User: The target is a subtilisin inhibitor-like protein from Allokutzneria: MTTPRALFTATVAAVAAATVLSAPATAADKDTTLELMLVHGDQVRRTTLTCQPHGGTHPDAVAACADLQQAQGNFAKLPGVKDKTCTMEYNPVDAKAMGTWRGVPVEFNRHFGNPCTLNAETGPVFRF

The starting nanobody is: QVQLQESGGGLVQPGGSLRLSCAASGFTLSDYSMNWVRQAPGEGREWVSSILGMGGRIYYADSVKGRFTIARDNVKNTLYLLMDSLKSDDTAVYYCARTEPGVLVLADEGTSWGQGTQVTVSS

Computed backbone of the complex, before any changes:
Amino acid sequence: MTTPRALFTATVAAVAAATVLSAPATAADKDTTLELMLVHGDQVRRTTLTCQPHGGTHPDAVAACADLQQAQGNFAKLPGVKDKTCTMEYNPVDAKAMGTWRGVPVEFNRHFGNPCTLNAETGPVFRF
Amino acid sequence: QVQLQESGGGLVQPGGSLRLSCAASGFTLSDYSMNWVRQAPGEGREWVSSILGMGGRIYYADSVKGRFTIARDNVKNTLYLLMDSLKSDDTAVYYCARTEPGVLVLADEGTSWGQGTQVTVSS
């Protein structure tokens, strides 16, 4: 009876375990969905706006969302258009918003004396 | 003068129910966006639910959807929060809040607050 002598070569298998860390959900993941309306004489115009991702039927959602982000969703603090000069034309327009900003509801309803002052104060948000 | 007074808080077991009331005076409740906001011990304020003045549209935080119901009684000028299926995570002081147009409910400016009512959910 002959016992075979086995030489074991130690193979070191280094397995790098990649740990996947899940990032927590942020407030930026909350829904921003807005219905925007302009009432100008007997004309009523409506659009929808989403942010993150930018979208809806708004013609310039990228710019509108950027301004809302700067105002932190507060329509009363929209940056508007810098260096805008308006006449005193009487041509009234009402601007309305309703929906959510990052999951928190928002409501806005303001009367403007003319479209120039509307644009000066609200910029791309009510440009549709 | 605007005043908001919350009531109806208390101690309740998990799965229980409570009705919170907010009596409003000095303004017509249906003319404004009205809100419930809560603050747990050691936490920031958390928005819970709103009913908007314009159109009466109702919103809920995801954490309370299907369990809480906001309502208003324009005759009594009173806002309600009906809370069902309460959990320990719902333990907080609950505030009634009125917001001015264009203002988010958690902003320091443009929000009028009540004094709050304590809700405690414990086994």

How does it sit?

Expert: Every structure and effect here is a model's prediction, with nothing measured in a lab. Numbering is sequential along each chain, not an antibody scheme.

Target Glu107, on a strand, hydrogen-bonds with binder Ser33 in CDR1 and the backbones of Gly53 and Met54 in CDR2. In CDR3, Gly102 bonds backbone to backbone with target Phe75 and Glu107. Binder Trp47, Ser50 and Tyr59 gather around target Pro105, while binder Arg57 forms a salt bridge with target Glu35.

User: What does R57E/Y59L/P101L/L104A do?

Expert: The predicted effect is negative, and the variant has no reliable pose. Binder Glu57 could repel target Glu35, and Ala104 shortens a side chain that rested on target Trp101 and Val106, but no single mutation can be blamed.

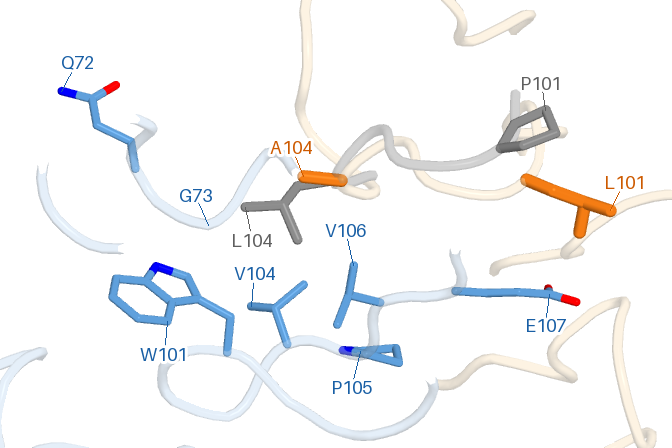
L104A and P101L are overlaid near target Trp101, Val106 and Glu107, with old side chains gray, new ones orange and target residues blue. Throughout, dashed lines are the polar contacts of just the one model drawn; the discussion ignores those that don't recur across predictions.

User: What about G102K?

Expert: The modelled interaction gets weaker. Glycine brought CDR3 against the target's backbone, whereas the lysine variant cannot be placed with confidence. So close an approach may leave little room for a side chain.

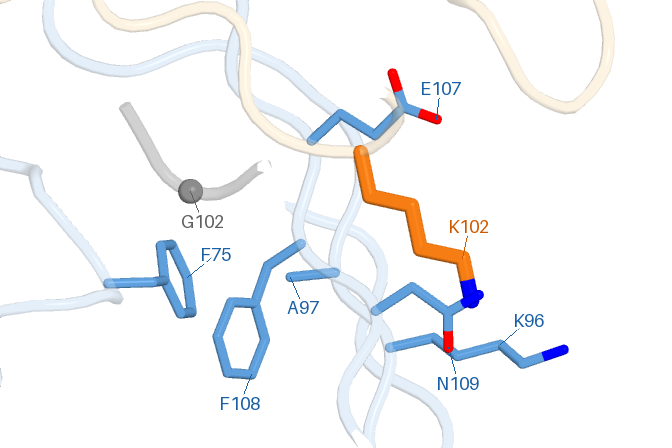
G102K is overlaid near target Phe75, Glu107 and Phe108.

User: And S33H/S50I/M54S/G102H?

Expert: This is computed to be unfavorable. Three of the replaced residues hydrogen-bonded with target Glu107, and binder Ser50 touched target Pro105. The new contacts are uncertain, and the mutations' effects cannot be separated.

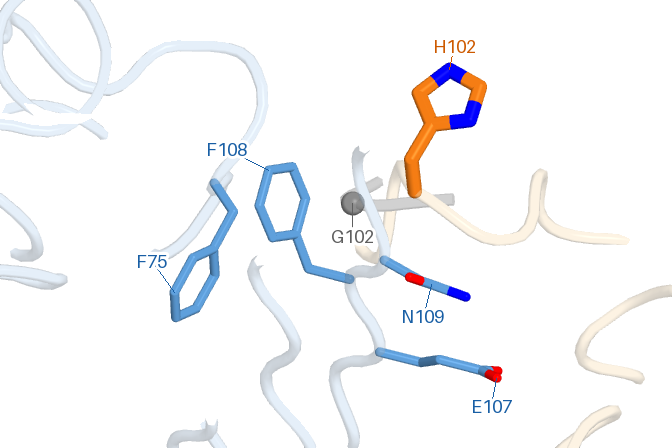
G102H is overlaid beside target Phe75 and Glu107.

User: How does G102Y fare?

Expert: Its predicted effect is negative, so the start remains the working design. No dependable pose emerges, perhaps because the ring crowds the spot where glycine made its backbone bonds.

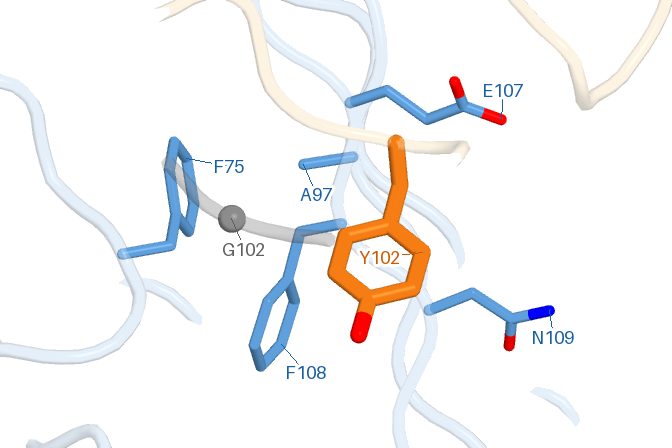
G102Y is overlaid near target Phe75, Ala97 and Glu107.

User: What about I58T in CDR2?

Expert: The modelled interaction gets stronger, and this becomes the working design. Neither isoleucine nor the more polar threonine steadily touches the target, and binder Arg57 loses its packing against target Met98. The contacts do not explain the gain.

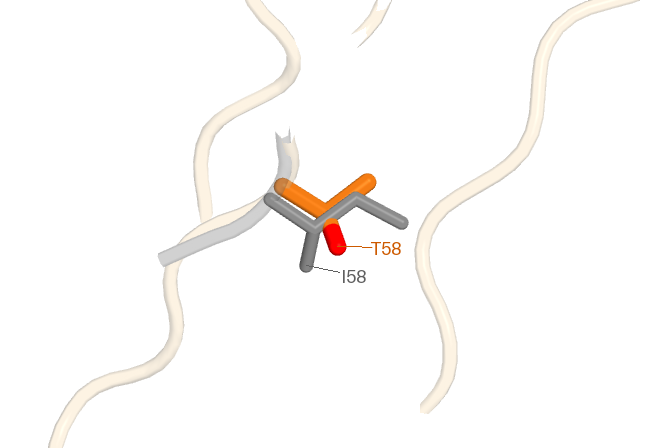
I58T is shown with no target residue close enough to draw.

User: And G102Q?

Expert: It is computed to be strongly unfavorable. Glycine's bonds to target Phe75 and Glu107 give way to an uncertain pose. Glutamine can hydrogen-bond through its side chain, but that apparently cannot replace backbone pairing.

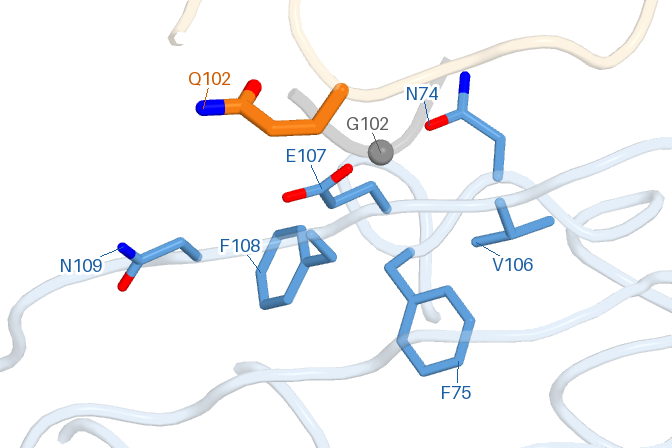
G102Q appears with target Asn74, Phe75 and Glu107.

User: What happens with S50I/L52R/G53H/R57N?

Expert: The modelled interaction gets much weaker, with no trustworthy placement. The variant enlarges three CDR2 residues that met target Pro105 or Glu107 and removes the charge paired with target Glu35. Crowding or the missing salt bridge could contribute.

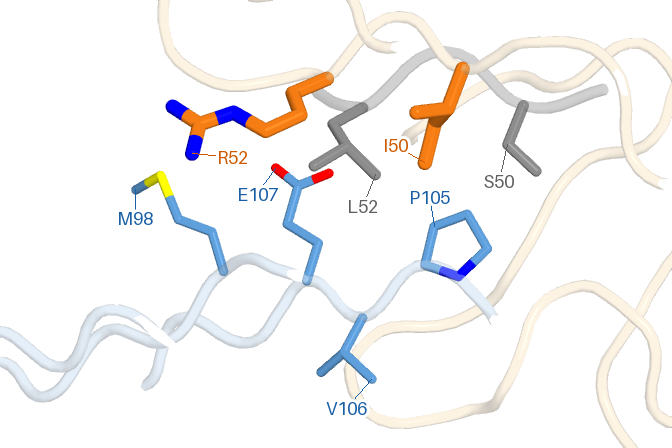
L52R and S50I appear with target Met98, Pro105 and Glu107.

User: And Y59H?

Expert: The predicted effect is strongly negative. Binder Tyr59 lay against target Thr100 and Pro105, while histidine's position is unresolved. Its smaller, more polar ring may cover that loop surface poorly.

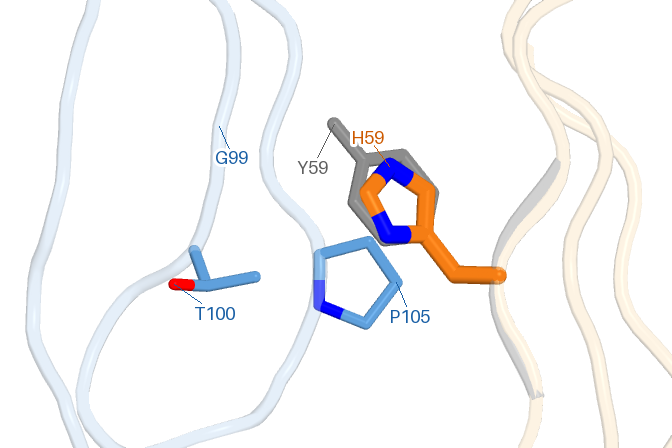
Y59H is overlaid beside target Gly99, Thr100 and Pro105.

User: What does G53A do?

Expert: It is computed to be strongly favorable and joins the working design. Alanine keeps the same backbone hydrogen bond to target Glu107, so no new contact accounts for the gain. Being less flexible than glycine, it may steady CDR2 in a suitable shape.

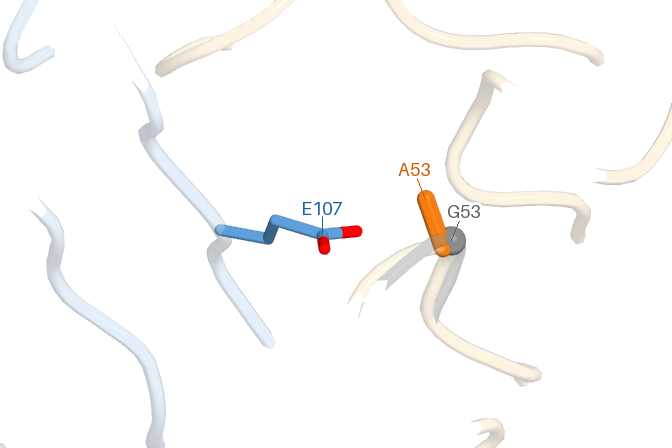
G53A is overlaid next to target Glu107.

User: How about L104T?

Expert: The predicted effect is neutral, so the working design keeps leucine. Threonine still touches target Trp101, Val104 and Val106 but no longer Gly73, while binder Trp47 gains contact with target Val104. Threonine's methyl group may be enough for this hydrophobic patch.

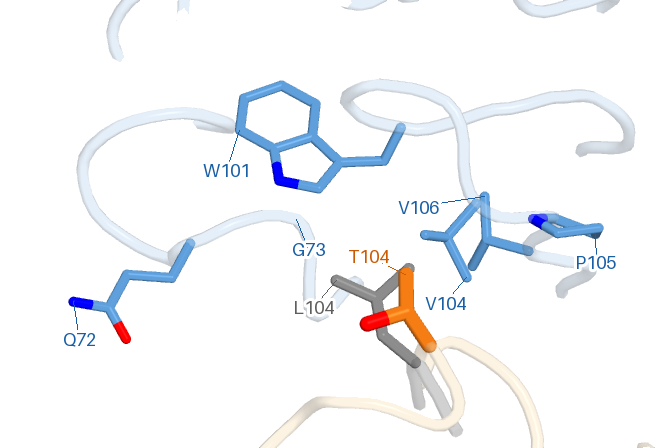
L104T appears with target Gly73, Trp101, Val104 and Val106.

User: And L52F/L104T together?

Expert: The modelled interaction gets stronger, and both mutations carry forward. Binder Leu52 touched only target Glu107, whereas Phe52 also reaches Met98, Pro105 and Val106. Binder Thr104 holds the hydrophobic patch, and Ser33 adds packing against target Glu107. Since L104T alone is neutral, the broad aromatic ring probably supplies the gain.

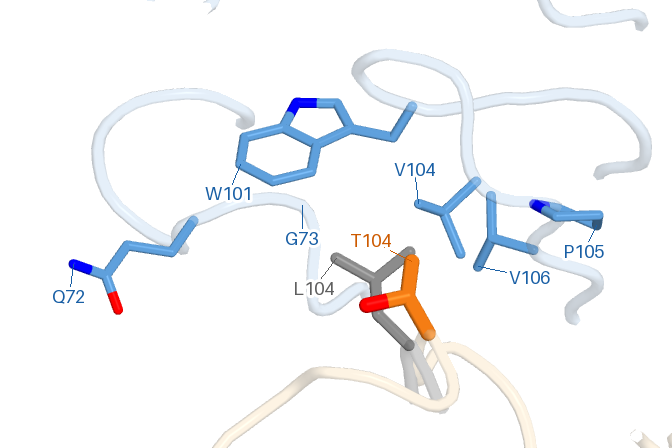
L104T is shown among target Trp101, Val104 and Val106.

User: What about Y32R/G102P?

Expert: The pair is computed to be very unfavorable, and its pose is uncertain. Binder Tyr32 only grazed target Glu107, while Gly102 bonded to its backbone. Proline has no backbone NH to donate, a plausible cause, though the arginine may also matter.

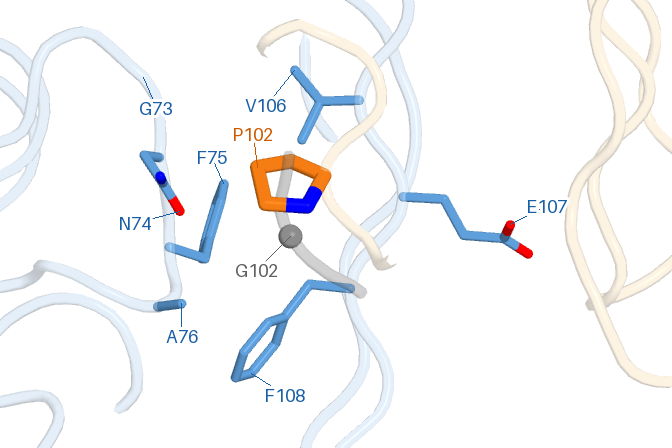
G102P appears with target Phe75, Val106 and Glu107.

User: And M54L/G102Q?

Expert: The predicted effect is strongly negative, with no reliable pose. Binder Met54 stretched across target Lys96, Met98, Glu107 and Asn109, and Gly102 supplied backbone bonds. G102Q alone is already very unfavorable, so this says little about leucine.

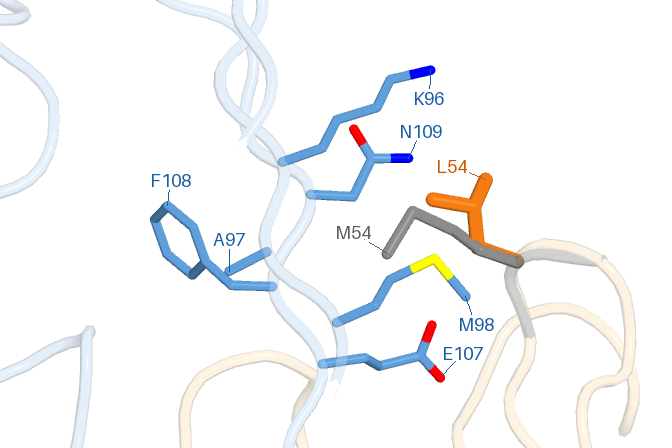
M54L is overlaid near target Lys96, Met98, Glu107 and Asn109.

User: What comes of S33A/G55L/V105A/T111V?

Expert: The predicted effect is positive, and all four enter the working design. Like serine, binder Ala33 rests against target Glu107 and hydrogen-bonds to it, now through its backbone. Binder Leu55 brushes target Met98, where glycine had no steady contact. Binder Ala105 grazes target Val104, as valine did, and also Pro105. Binder position 111 has no lasting contact either way. These small shifts do not single out a cause.

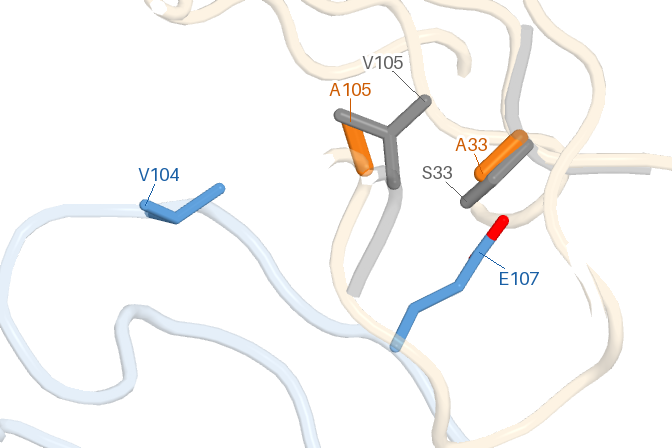
S33A and V105A appear with target Val104 and Glu107.

User: How does G102I/V103Y do?

Expert: The modelled interaction gets far weaker, and the new contacts are unresolved. Binder Val103 only skimmed the target, next to the backbone bonds of Gly102. Enlarging both residues may keep CDR3 from approaching closely.

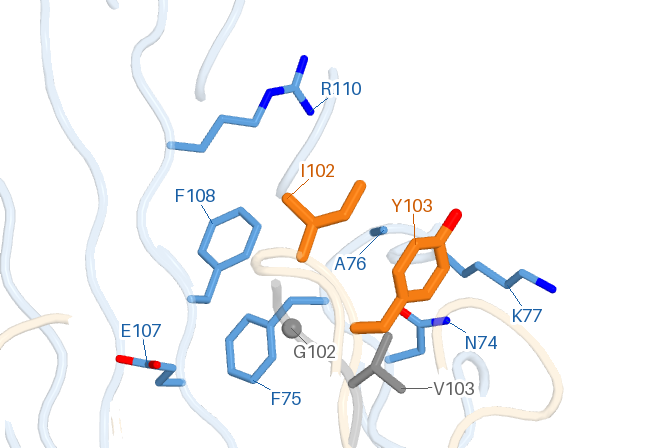
G102I and V103Y are overlaid near target Asn74, Phe75 and Glu107.

User: And Y59G/T104N?

Expert: This is computed to be highly unfavorable. Binder Gly59 loses tyrosine's contacts with target Thr100 and Pro105. Binder Asn104 still touches target Val104 and Val106, but trades packing against Trp101 for a bond to its backbone. Elsewhere, binder Ala33 loses its hydrogen bond, and Phe52 and Met54 lose target Met98 and Lys96 respectively. Given Y59H, the missing ring is a likely contributor, though it is not isolated here.

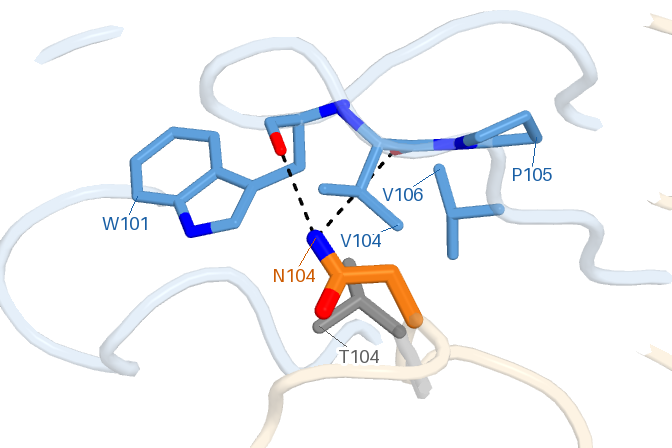
T104N appears with target Trp101, Val104 and Val106.

User: What does M54R do?

Expert: The modelled interaction gets weaker. Methionine lay across the target's strands and bonded to Glu107 through its backbone, but arginine makes no steady contact. Target Glu107 now pairs with binder Arg57 and Tyr59 and leaves Ala33, while binder Ser50 loses target Pro105. This suggests a shifted interface, perhaps because a positive charge sits poorly near target Lys96.

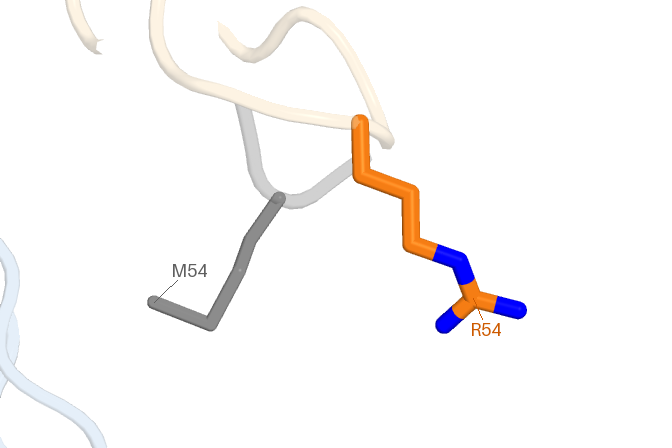
M54R is overlaid with no target residue close enough to draw.

User: And G102D?

Expert: The predicted effect is strongly negative. Glycine's backbone pairing is replaced by an uncertain pose. Aspartate might repel target Glu107, but neutral and positive replacements are unfavorable too, so space or backbone geometry is the likelier explanation.

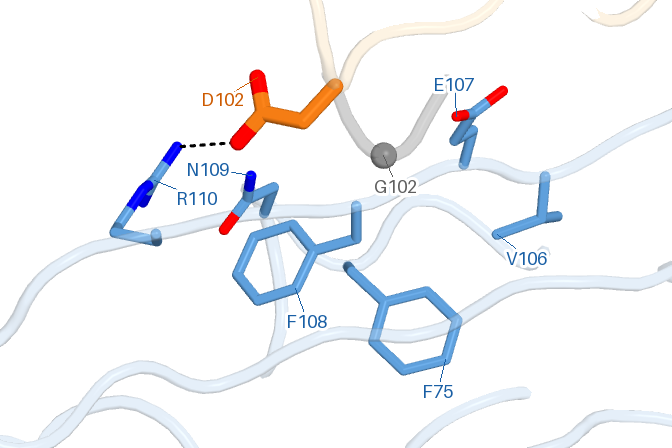
G102D appears with target Phe75, Glu107 and Phe108.

User: Which design comes out best overall?

Expert: The one carrying S33A/L52F/G53A/G55L/I58T/L104T/V105A/T111V: QVQLQESGGGLVQPGGSLRLSCAASGFTLSDYAMNWVRQAPGEGREWVSSIFAMLGRTYYADSVKGRFTIARDNVKNTLYLLMDSLKSDDTAVYYCARTEPGVTALADEGVSWGQGTQVTVSS

Its modelled interaction is much stronger than the start's, and its interface is confidently predicted.

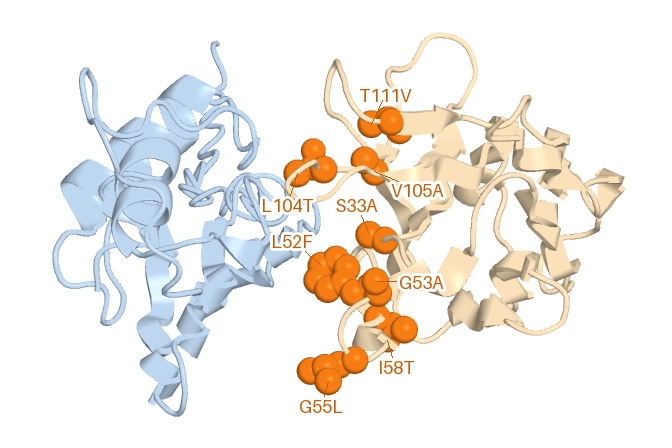
The whole final complex shows the target in pale blue and the binder in pale orange, with side chains that differ from the start as orange spheres.

User: What does this target want from a binder?

Expert: The predictions favor backbone hydrogen bonds to target Glu107 from binder Ala33, Ala53, Met54 and Gly102, with the last also bonding to target Phe75. Alanine is much preferred to glycine at binder position 53, whereas every variant replacing Gly102 is computed to be unfavorable.

Around those bonds, they favor broad, mostly nonpolar contact: aromatic binder Phe52 and Tyr59 against target Pro105, supported by binder Trp47 and Ser50, and flexible Met54 across the target's strands. Leucine or threonine at binder position 104 suits target Trp101, Val104 and Val106. Binder Arg57 and Glu109 form salt bridges with target Glu35 and Lys77 respectively, though neither is tested alone.

The predictions argue against adding a side chain at binder position 102, shrinking Tyr59, or putting arginine in place of Met54.